Student: The target is RNA pyrophosphohydrolase: MVDSDGFRPNVGIILANAAGQVFWARRIGQNAWQFPQGGIKAQETPEEALFRELEEEVGLAPADVEVMGCTRGWLRYRLPRRLIRSRSRPVCIGQKQVWFLLRLVGEEEQVQLDRSERPEFDHWRWVDFWHPVQEVVFFKRRVYTRALQELGPLLFPDGLPRQPPVGRPRRSAPPRGCRRA

The starting binder is a nanobody: QVQLVESGGGLVQAGGSLRLSCAASGRDFFILSMGWFRRAPGKEREFVATIGWINGKTFYTDSVKGRFTISRDHAKNTVSLQMNSLRPEDTAVYYCAASNLVNAGYREEDYNYWGQGTRVTVSA

Co-folded model of the target and the binder:
Amino acid sequence: MVDSDGFRPNVGIILANAAGQVFWARRIGQNAWQFPQGGIKAQETPEEALFRELEEEVGLAPADVEVMGCTRGWLRYRLPRRLIRSRSRPVCIGQKQVWFLLRLVGEEEQVQLDRSERPEFDHWRWVDFWHPVQEVVFFKRRVYTRALQELGPLLFPDGLPRQPPVGRPRRSAPPRGCRRA
Amino acid sequence: QVQLVESGGGLVQAGGSLRLSCAASGRDFFILSMGWFRRAPGKEREFVATIGWINGKTFYTDSVKGRFTISRDHAKNTVSLQMNSLRPEDTAVYYCAASNLVNAGYREEDYNYWGQGTRVTVSA
Repeated sequence: MVDSDGFRPNVGIILANAAGQVFWARRIGQNAWQFPQGGIKAQETPEEALFRELEEEVGLAPADVEVMGCTRGWLRYRLPRRLIRSRSRPVCIGQKQVWFLLRLVGEEEQVQLDRSERPEFDHWRWVDFWHPVQEVVFFKRRVYTRALQELGPLLFPDGLPRQPPVGRPRRSAPPRGCRRA
Repeated sequence: QVQLVESGGGLVQAGGSLRLSCAASGRDFFILSMGWFRRAPGKEREFVATIGWINGKTFYTDSVKGRFTISRDHAKNTVSLQMNSLRPEDTAVYYCAASNLVNAGYREEDYNYWGQGTRVTVSA
């Protein structure tokens, strides 16, 4: 349900393994990798949405994970103007997300991307803690950075891994060869 | 814009009971555990009890085990502390606290939100 400021509420999931790596998944039919995320339904708490999305998108039960914490408040990103559906009422201009850090305590083999009738992902891998900031679509990068900064100390009590330099955004400057007809 | 509001404090004779309640309200906040701390006159604030929202796991300071029970009402977004067999040394201002950590424990720095407190006085 879009709020009075135009933001749709959403949960994000950072799932970590014992090595401090994070779950990173590719959207079906796209070369676009992301953390699991999903909308919070009108009758759901954020925790209910978390576990529903975990099962639907990743195939894991609550017993397979340990919830370590969540972000203190909403982290907001705006959609690029071209992606805003201006005829919708109310107009959705972006998402507001609460992020949860989970630790895998079950077996890695229990991950099933096709558990739901409409899978979101077709591939997944463990990546280094900061890798998602480098690869995610540009308009989510700030939210990813803030979520990882806020939650990372729960995973790395002696200090976060060094953040590598951010690479070129996926769609920031696609080469457009001047193709003549 | 989170507010924690305690209620249920008051004066009670030793051996008596009180039930404290704390309601969380406001927007743009997330809570994964709630607890109670207390400050006796002239002393530092100390941990009393905590409960996790997801797993229901409880922890108590030793001096209240078996006498106090912390509970949560998911529908009302409240936490309660049932205090039985009260003693004069339980006299304190009791503070509700909430955390965005699932494993918030006895340390004050684990708690992000605090109520203003409710006074409990246990007379001899």

Where does it sit?

Tutor: Over the target's strand residues V67 to C70, V98 and F100, and the loop from T71 to W74, bordered by helix residues P46, E47, E150 and L154. All three of the binder's CDR loops take part, and its numbering is sequential, with no antibody scheme. The structures are modelled, so every effect on binding is a prediction rather than a measurement.

Student: I'll call the best design so far the parent. Suppose I order L32→Y with L101→V. Does that mutant bind better or worse?

Tutor: Worse; predicted binding drops. The binder's L32, in CDR1, lies against target E47, G69, C70 and F100, and its L101, in CDR3, meets target L154. Tyrosine may be too bulky or valine too short, but the mutant has no reliable pose, and the edits can't be separated.

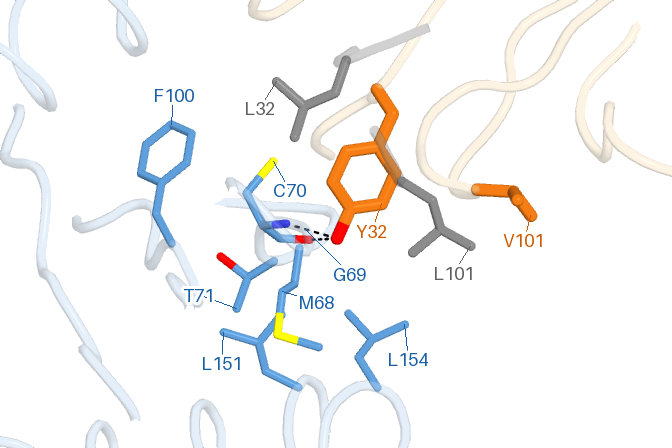
L32→Y and L101→V near target C70, F100 and L154, with old side chains gray, new ones orange and target residues blue. Each close-up shows one of several predicted models, with close polar atoms joined by dashes; the text follows the consensus of the predictions, so the two can differ.

Student: How would you describe the impact of F30→S?

Tutor: Negative, most likely. In CDR1, F30 nestles among target P46, R72, G73, W74 and V98, with a backbone hydrogen bond to R72. The mutant can't be placed with confidence, but small, polar serine presumably leaves that largely nonpolar patch uncovered.

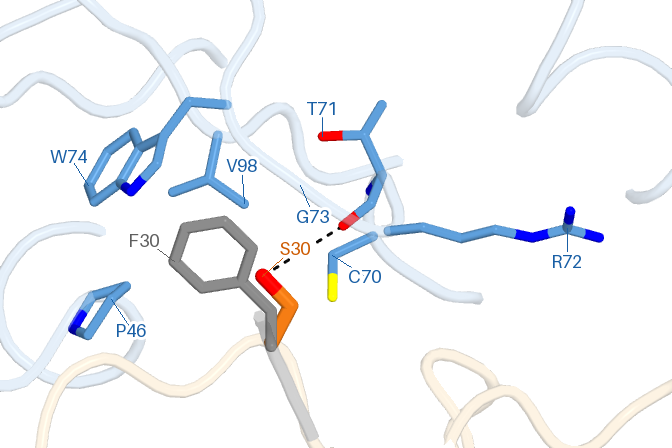
F30→S beside target P46, W74 and V98.

Student: Is N100→E an upgrade?

Tutor: No, a predicted downgrade. The binder's N100, in CDR3, hydrogen bonds to the backbone of target C70 and rests against C70 and R72. Glutamate is longer and its side chain can't donate a hydrogen bond, which may matter, though its placement is uncertain.

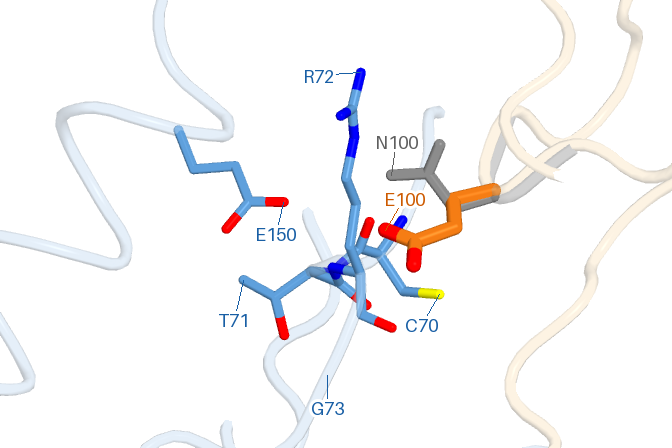
N100→E laid onto the parent's pose, near target C70, R72 and E150.

Student: Rank N100→D with L101→Y against the parent. Which binds more strongly?

Tutor: The parent, by prediction. No dependable pose shows what becomes of the contacts with target C70, R72 and L154. Aspartate keeps asparagine's size but trades its amide for a charge, while tyrosine adds bulk; either could be responsible.

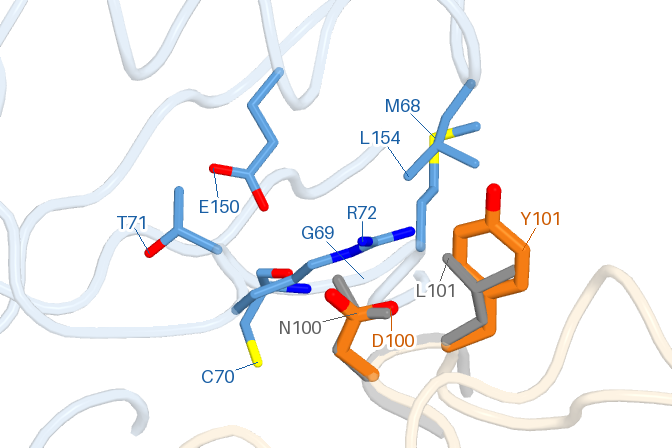
N100→D and L101→Y laid onto the parent's pose, near target C70, R72 and L154.

Student: True or false: I31→R would outperform the parent.

Tutor: False, it is expected to underperform. I31, in CDR1, only grazes target E47. Arginine might seem a natural partner for that acid, but the mutant finds no convincing pose, and the contacts don't explain the loss.

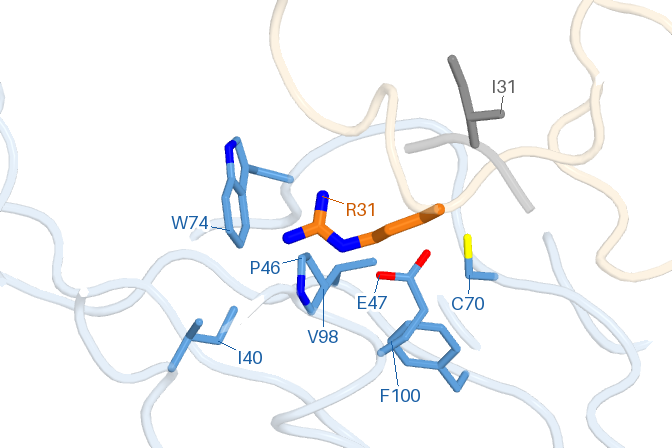
I31→R laid onto the parent's pose, near target P46 and E47.

Student: If I order F30→M with L101→Y, do I get better or worse binding?

Tutor: Worse, the prediction says. Both edits alter nonpolar contacts, F30's around target W74 and V98 and L101's with target L154. Hydrophobic character alone seems insufficient, but with the pose unresolved I can't blame either edit.

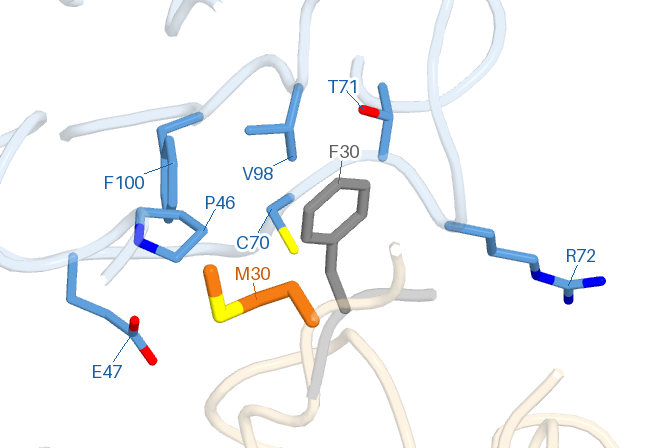
F30→M near target P46, V98 and F100.

Student: What impact does F30→Q have?

Tutor: Probably a negative one. Glutamine reaches further than serine, but offers a polar amide where the ring meets target P46, W74 and V98. That mismatch is an inference, since this pose too is uncertain.

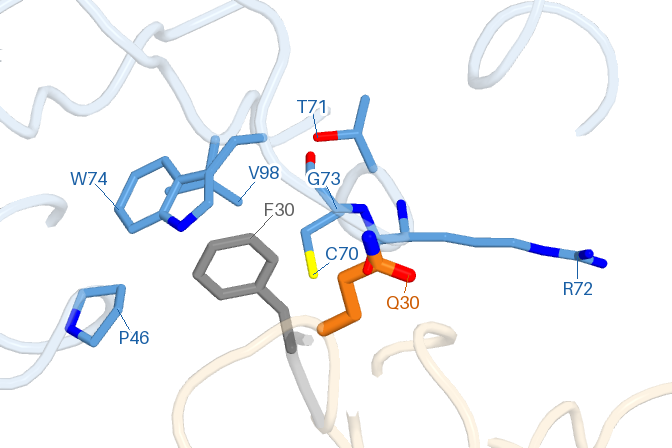
F30→Q laid onto the parent's pose, beside target P46, W74 and V98.

Student: Does W53→L count as an upgrade?

Tutor: Yes, a large predicted upgrade, and this mutant becomes the parent. Neither tryptophan nor leucine at this CDR2 position keeps a steady contact with the target, so contacts don't account for it. Perhaps the smaller side chain lets the binding loops settle more favorably.

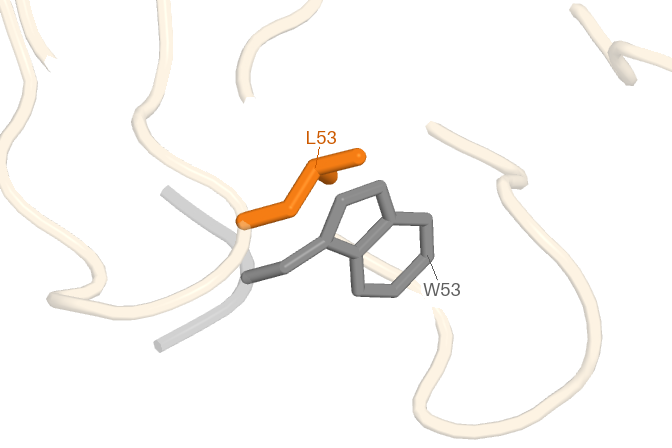
W53→L, with no target residue close enough to draw.

Student: Which binds more strongly, the new parent or L32→V with N100→H?

Tutor: The parent is computed to be stronger. Valine still touches target C70 but loses leucine's contact with G69. Histidine keeps the hydrogen bonds to target C70 and adds one to R72. An extra bond doesn't guarantee a gain: the shorter valine or the bulkier ring may cost more.

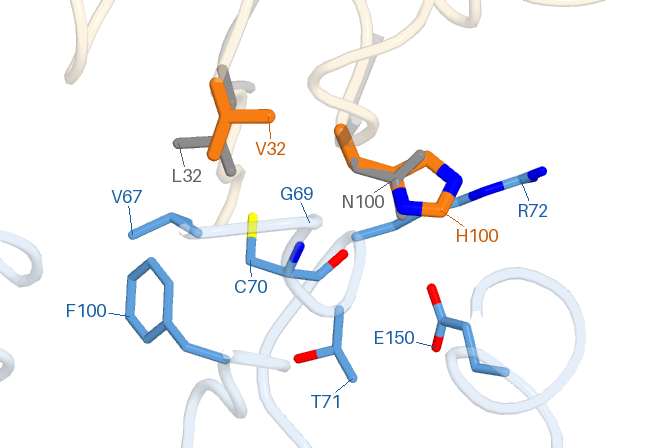
L32→V and N100→H near target G69, C70 and R72.

Student: True or false: F30→P would beat the parent.

Tutor: False, it is predicted to fall far short. Proline keeps target P46 and V98 and gains C70 and F100, but gives up G73, W74 and the backbone bond to R72. The binder's F29 takes over G73 and W74, while its D28 loses a hydrogen bond to target W74 and gains a salt bridge with K96. In this parent, that rearrangement apparently doesn't repay the losses.

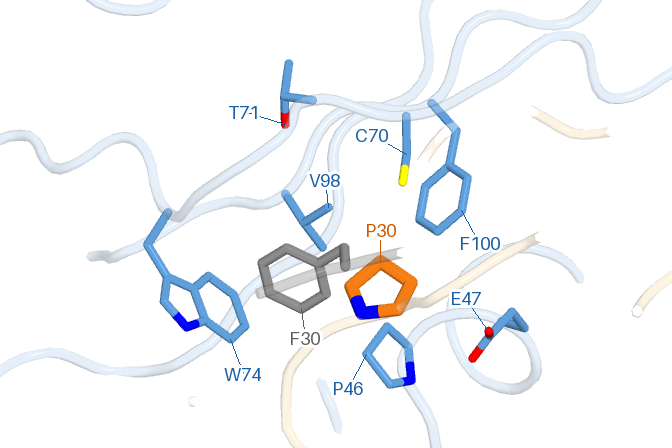
F30→P among target P46, C70, V98 and F100.

Student: I'm weighing an order for V102→I with Y113→H. Better or worse?

Tutor: Neither; predicted binding is about the same, so the parent stays. In CDR3, isoleucine preserves valine's packing against target V67 and M68 and its backbone bond to M68, as suits a similar branched side chain. Y113 only brushes target R72, so histidine probably loses little by making no lasting contact.

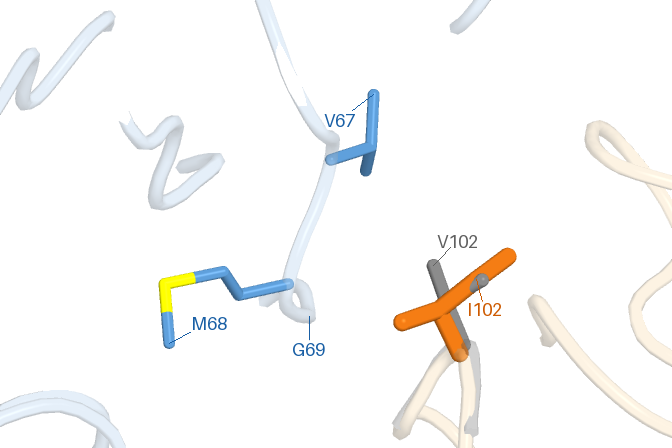
V102→I beside target V67, M68 and G69.

Student: How would you describe the effect of F29→M with N112→V?

Tutor: Positive, most likely, and both edits carry forward. In CDR1, F29 scarcely reaches target R72, and methionine has no stable contact. In CDR3, valine leans on target R72 just as asparagine does. It might suit the nonpolar stem of that arginine better, but the contacts don't settle which edit helps.

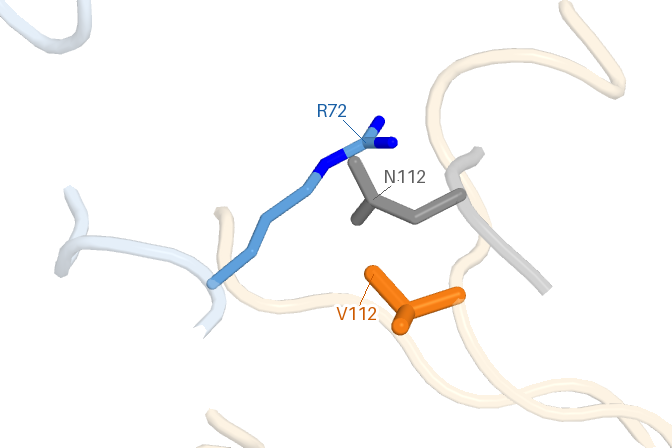
N112→V beside target R72.

Student: Is N100→S with L101→V an upgrade?

Tutor: No, a large downgrade in the model. Serine keeps the hydrogen bonds to target C70 but no longer rests on R72, whose backbone gains a bond from the binder's Y113. Valine still reaches target L154. Both side chains shrink, so looser packing is plausible.

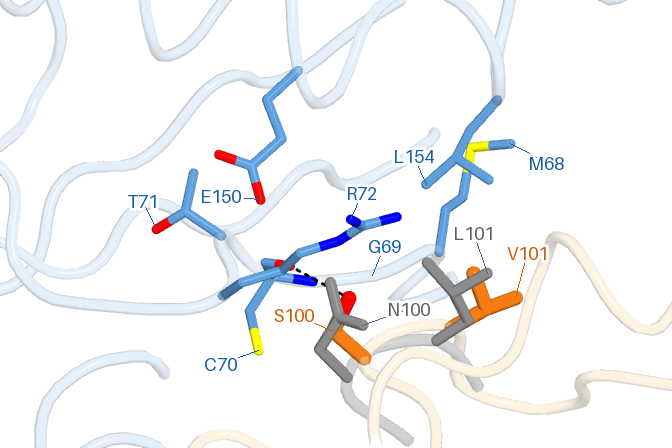
N100→S and L101→V near target C70, R72 and L154.

Student: How does L101→N rank against the parent?

Tutor: The parent is predicted to bind far more strongly. Asparagine still touches target L154, while the binder's L32 loses contact with target F100. The new side chain is about leucine's size but polar, which suggests that L154 needs a hydrophobic partner.

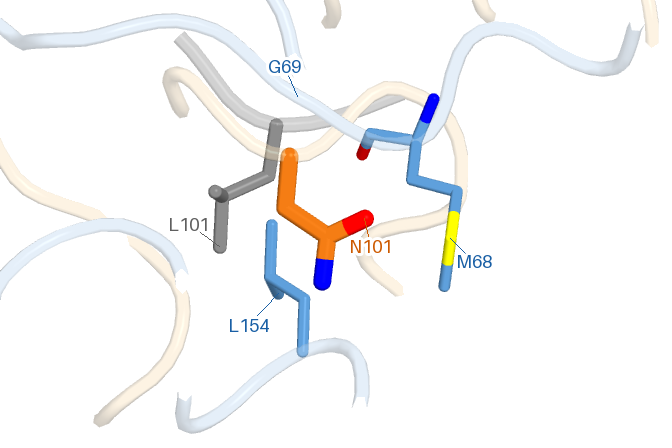
L101→N near target M68, G69 and L154.

Student: True or false: D28→V with V102→F would outperform the parent.

Tutor: False, it is expected to underperform badly. In CDR1, valine loses D28's hydrogen bond and packing with target W74. Phenylalanine keeps the contacts with target V67 and M68. Elsewhere, the binder's I54 loses V67, and its M29 replaces F30 against target P46. The lost bond could be the cause, or the large ring could be displacing neighbors.

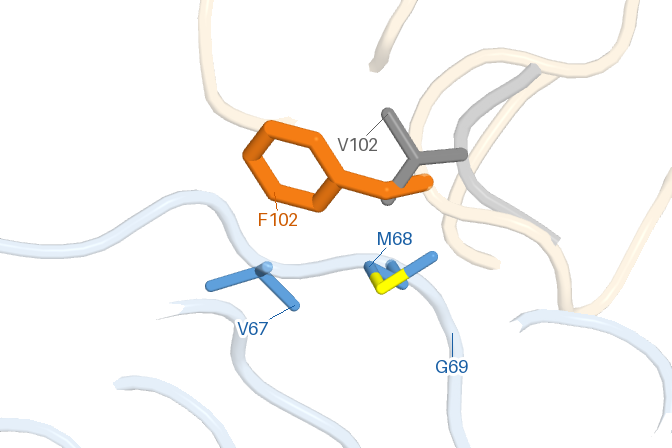
V102→F beside target V67, M68 and G69.

Student: Would ordering F30→P with D110→N give me a better or worse binder?

Tutor: Better; predicted binding improves, and both edits are kept. Proline leaves target R72, G73 and W74, keeps P46 and V98, and adds E47, C70 and F100. The binder's M29 now covers target G73, W74 and V98, while its D28 lets go of W74. Position 110, in CDR3, only skims target R72 with either side chain.

Proline does poorly in the earlier parent, so context matters. Flexible M29 may fill the vacated space better than F29 can, but N112→V and D110→N also distinguish the two mutants, and nothing isolates the cause.

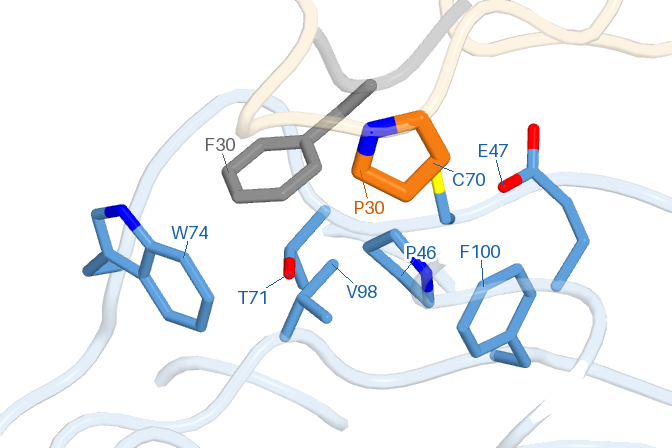
F30→P among target P46, E47, C70, V98 and F100.

Student: Which design is best overall?

Tutor: The one carrying F29→M, F30→P, W53→L, D110→N and N112→V: QVQLVESGGGLVQAGGSLRLSCAASGRDMPILSMGWFRRAPGKEREFVATIGLINGKTFYTDSVKGRFTISRDHAKNTVSLQMNSLRPEDTAVYYCAASNLVNAGYREENYVYWGQGTRVTVSA

It is predicted to bind far better than the start, with a confidently modelled interface.

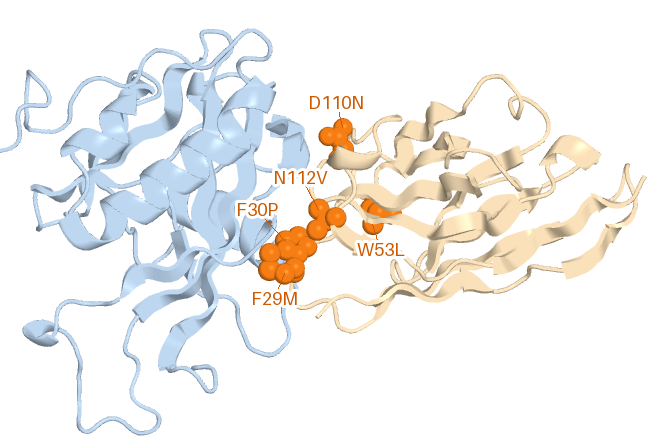
The final complex, with the target pale blue, the binder pale orange and side chains that differ from the start as orange spheres.

Student: So what does this target want from a binder?

Tutor: The predictions favor a CDR3 that hydrogen bonds to the target's strand backbone: asparagine at 100 against C70, and valine or isoleucine at 102 against M68. Between them, they favor leucine at 101 on target L154. The binder's V112 and E109 also meet target R72, and its R27 pairs with target E47, though none is tested alone.

In CDR1, they favor nonpolar cover for target P46, W74 and V98, from F30 or, in the final setting, M29 with P30, alongside L32 on target G69, C70 and F100. In CDR2, I54 rests on target V67, and leucine is much preferred to tryptophan at 53 despite making no steady contact.

They disfavor serine or glutamine at binder position 30, arginine at 31, glutamate at 100 and asparagine at 101. Replacing L32 or putting a ring at 101 or 102 also looks risky, though only paired edits say so. Proline at 30 is favored only in company with other edits, so judge it together with its surroundings.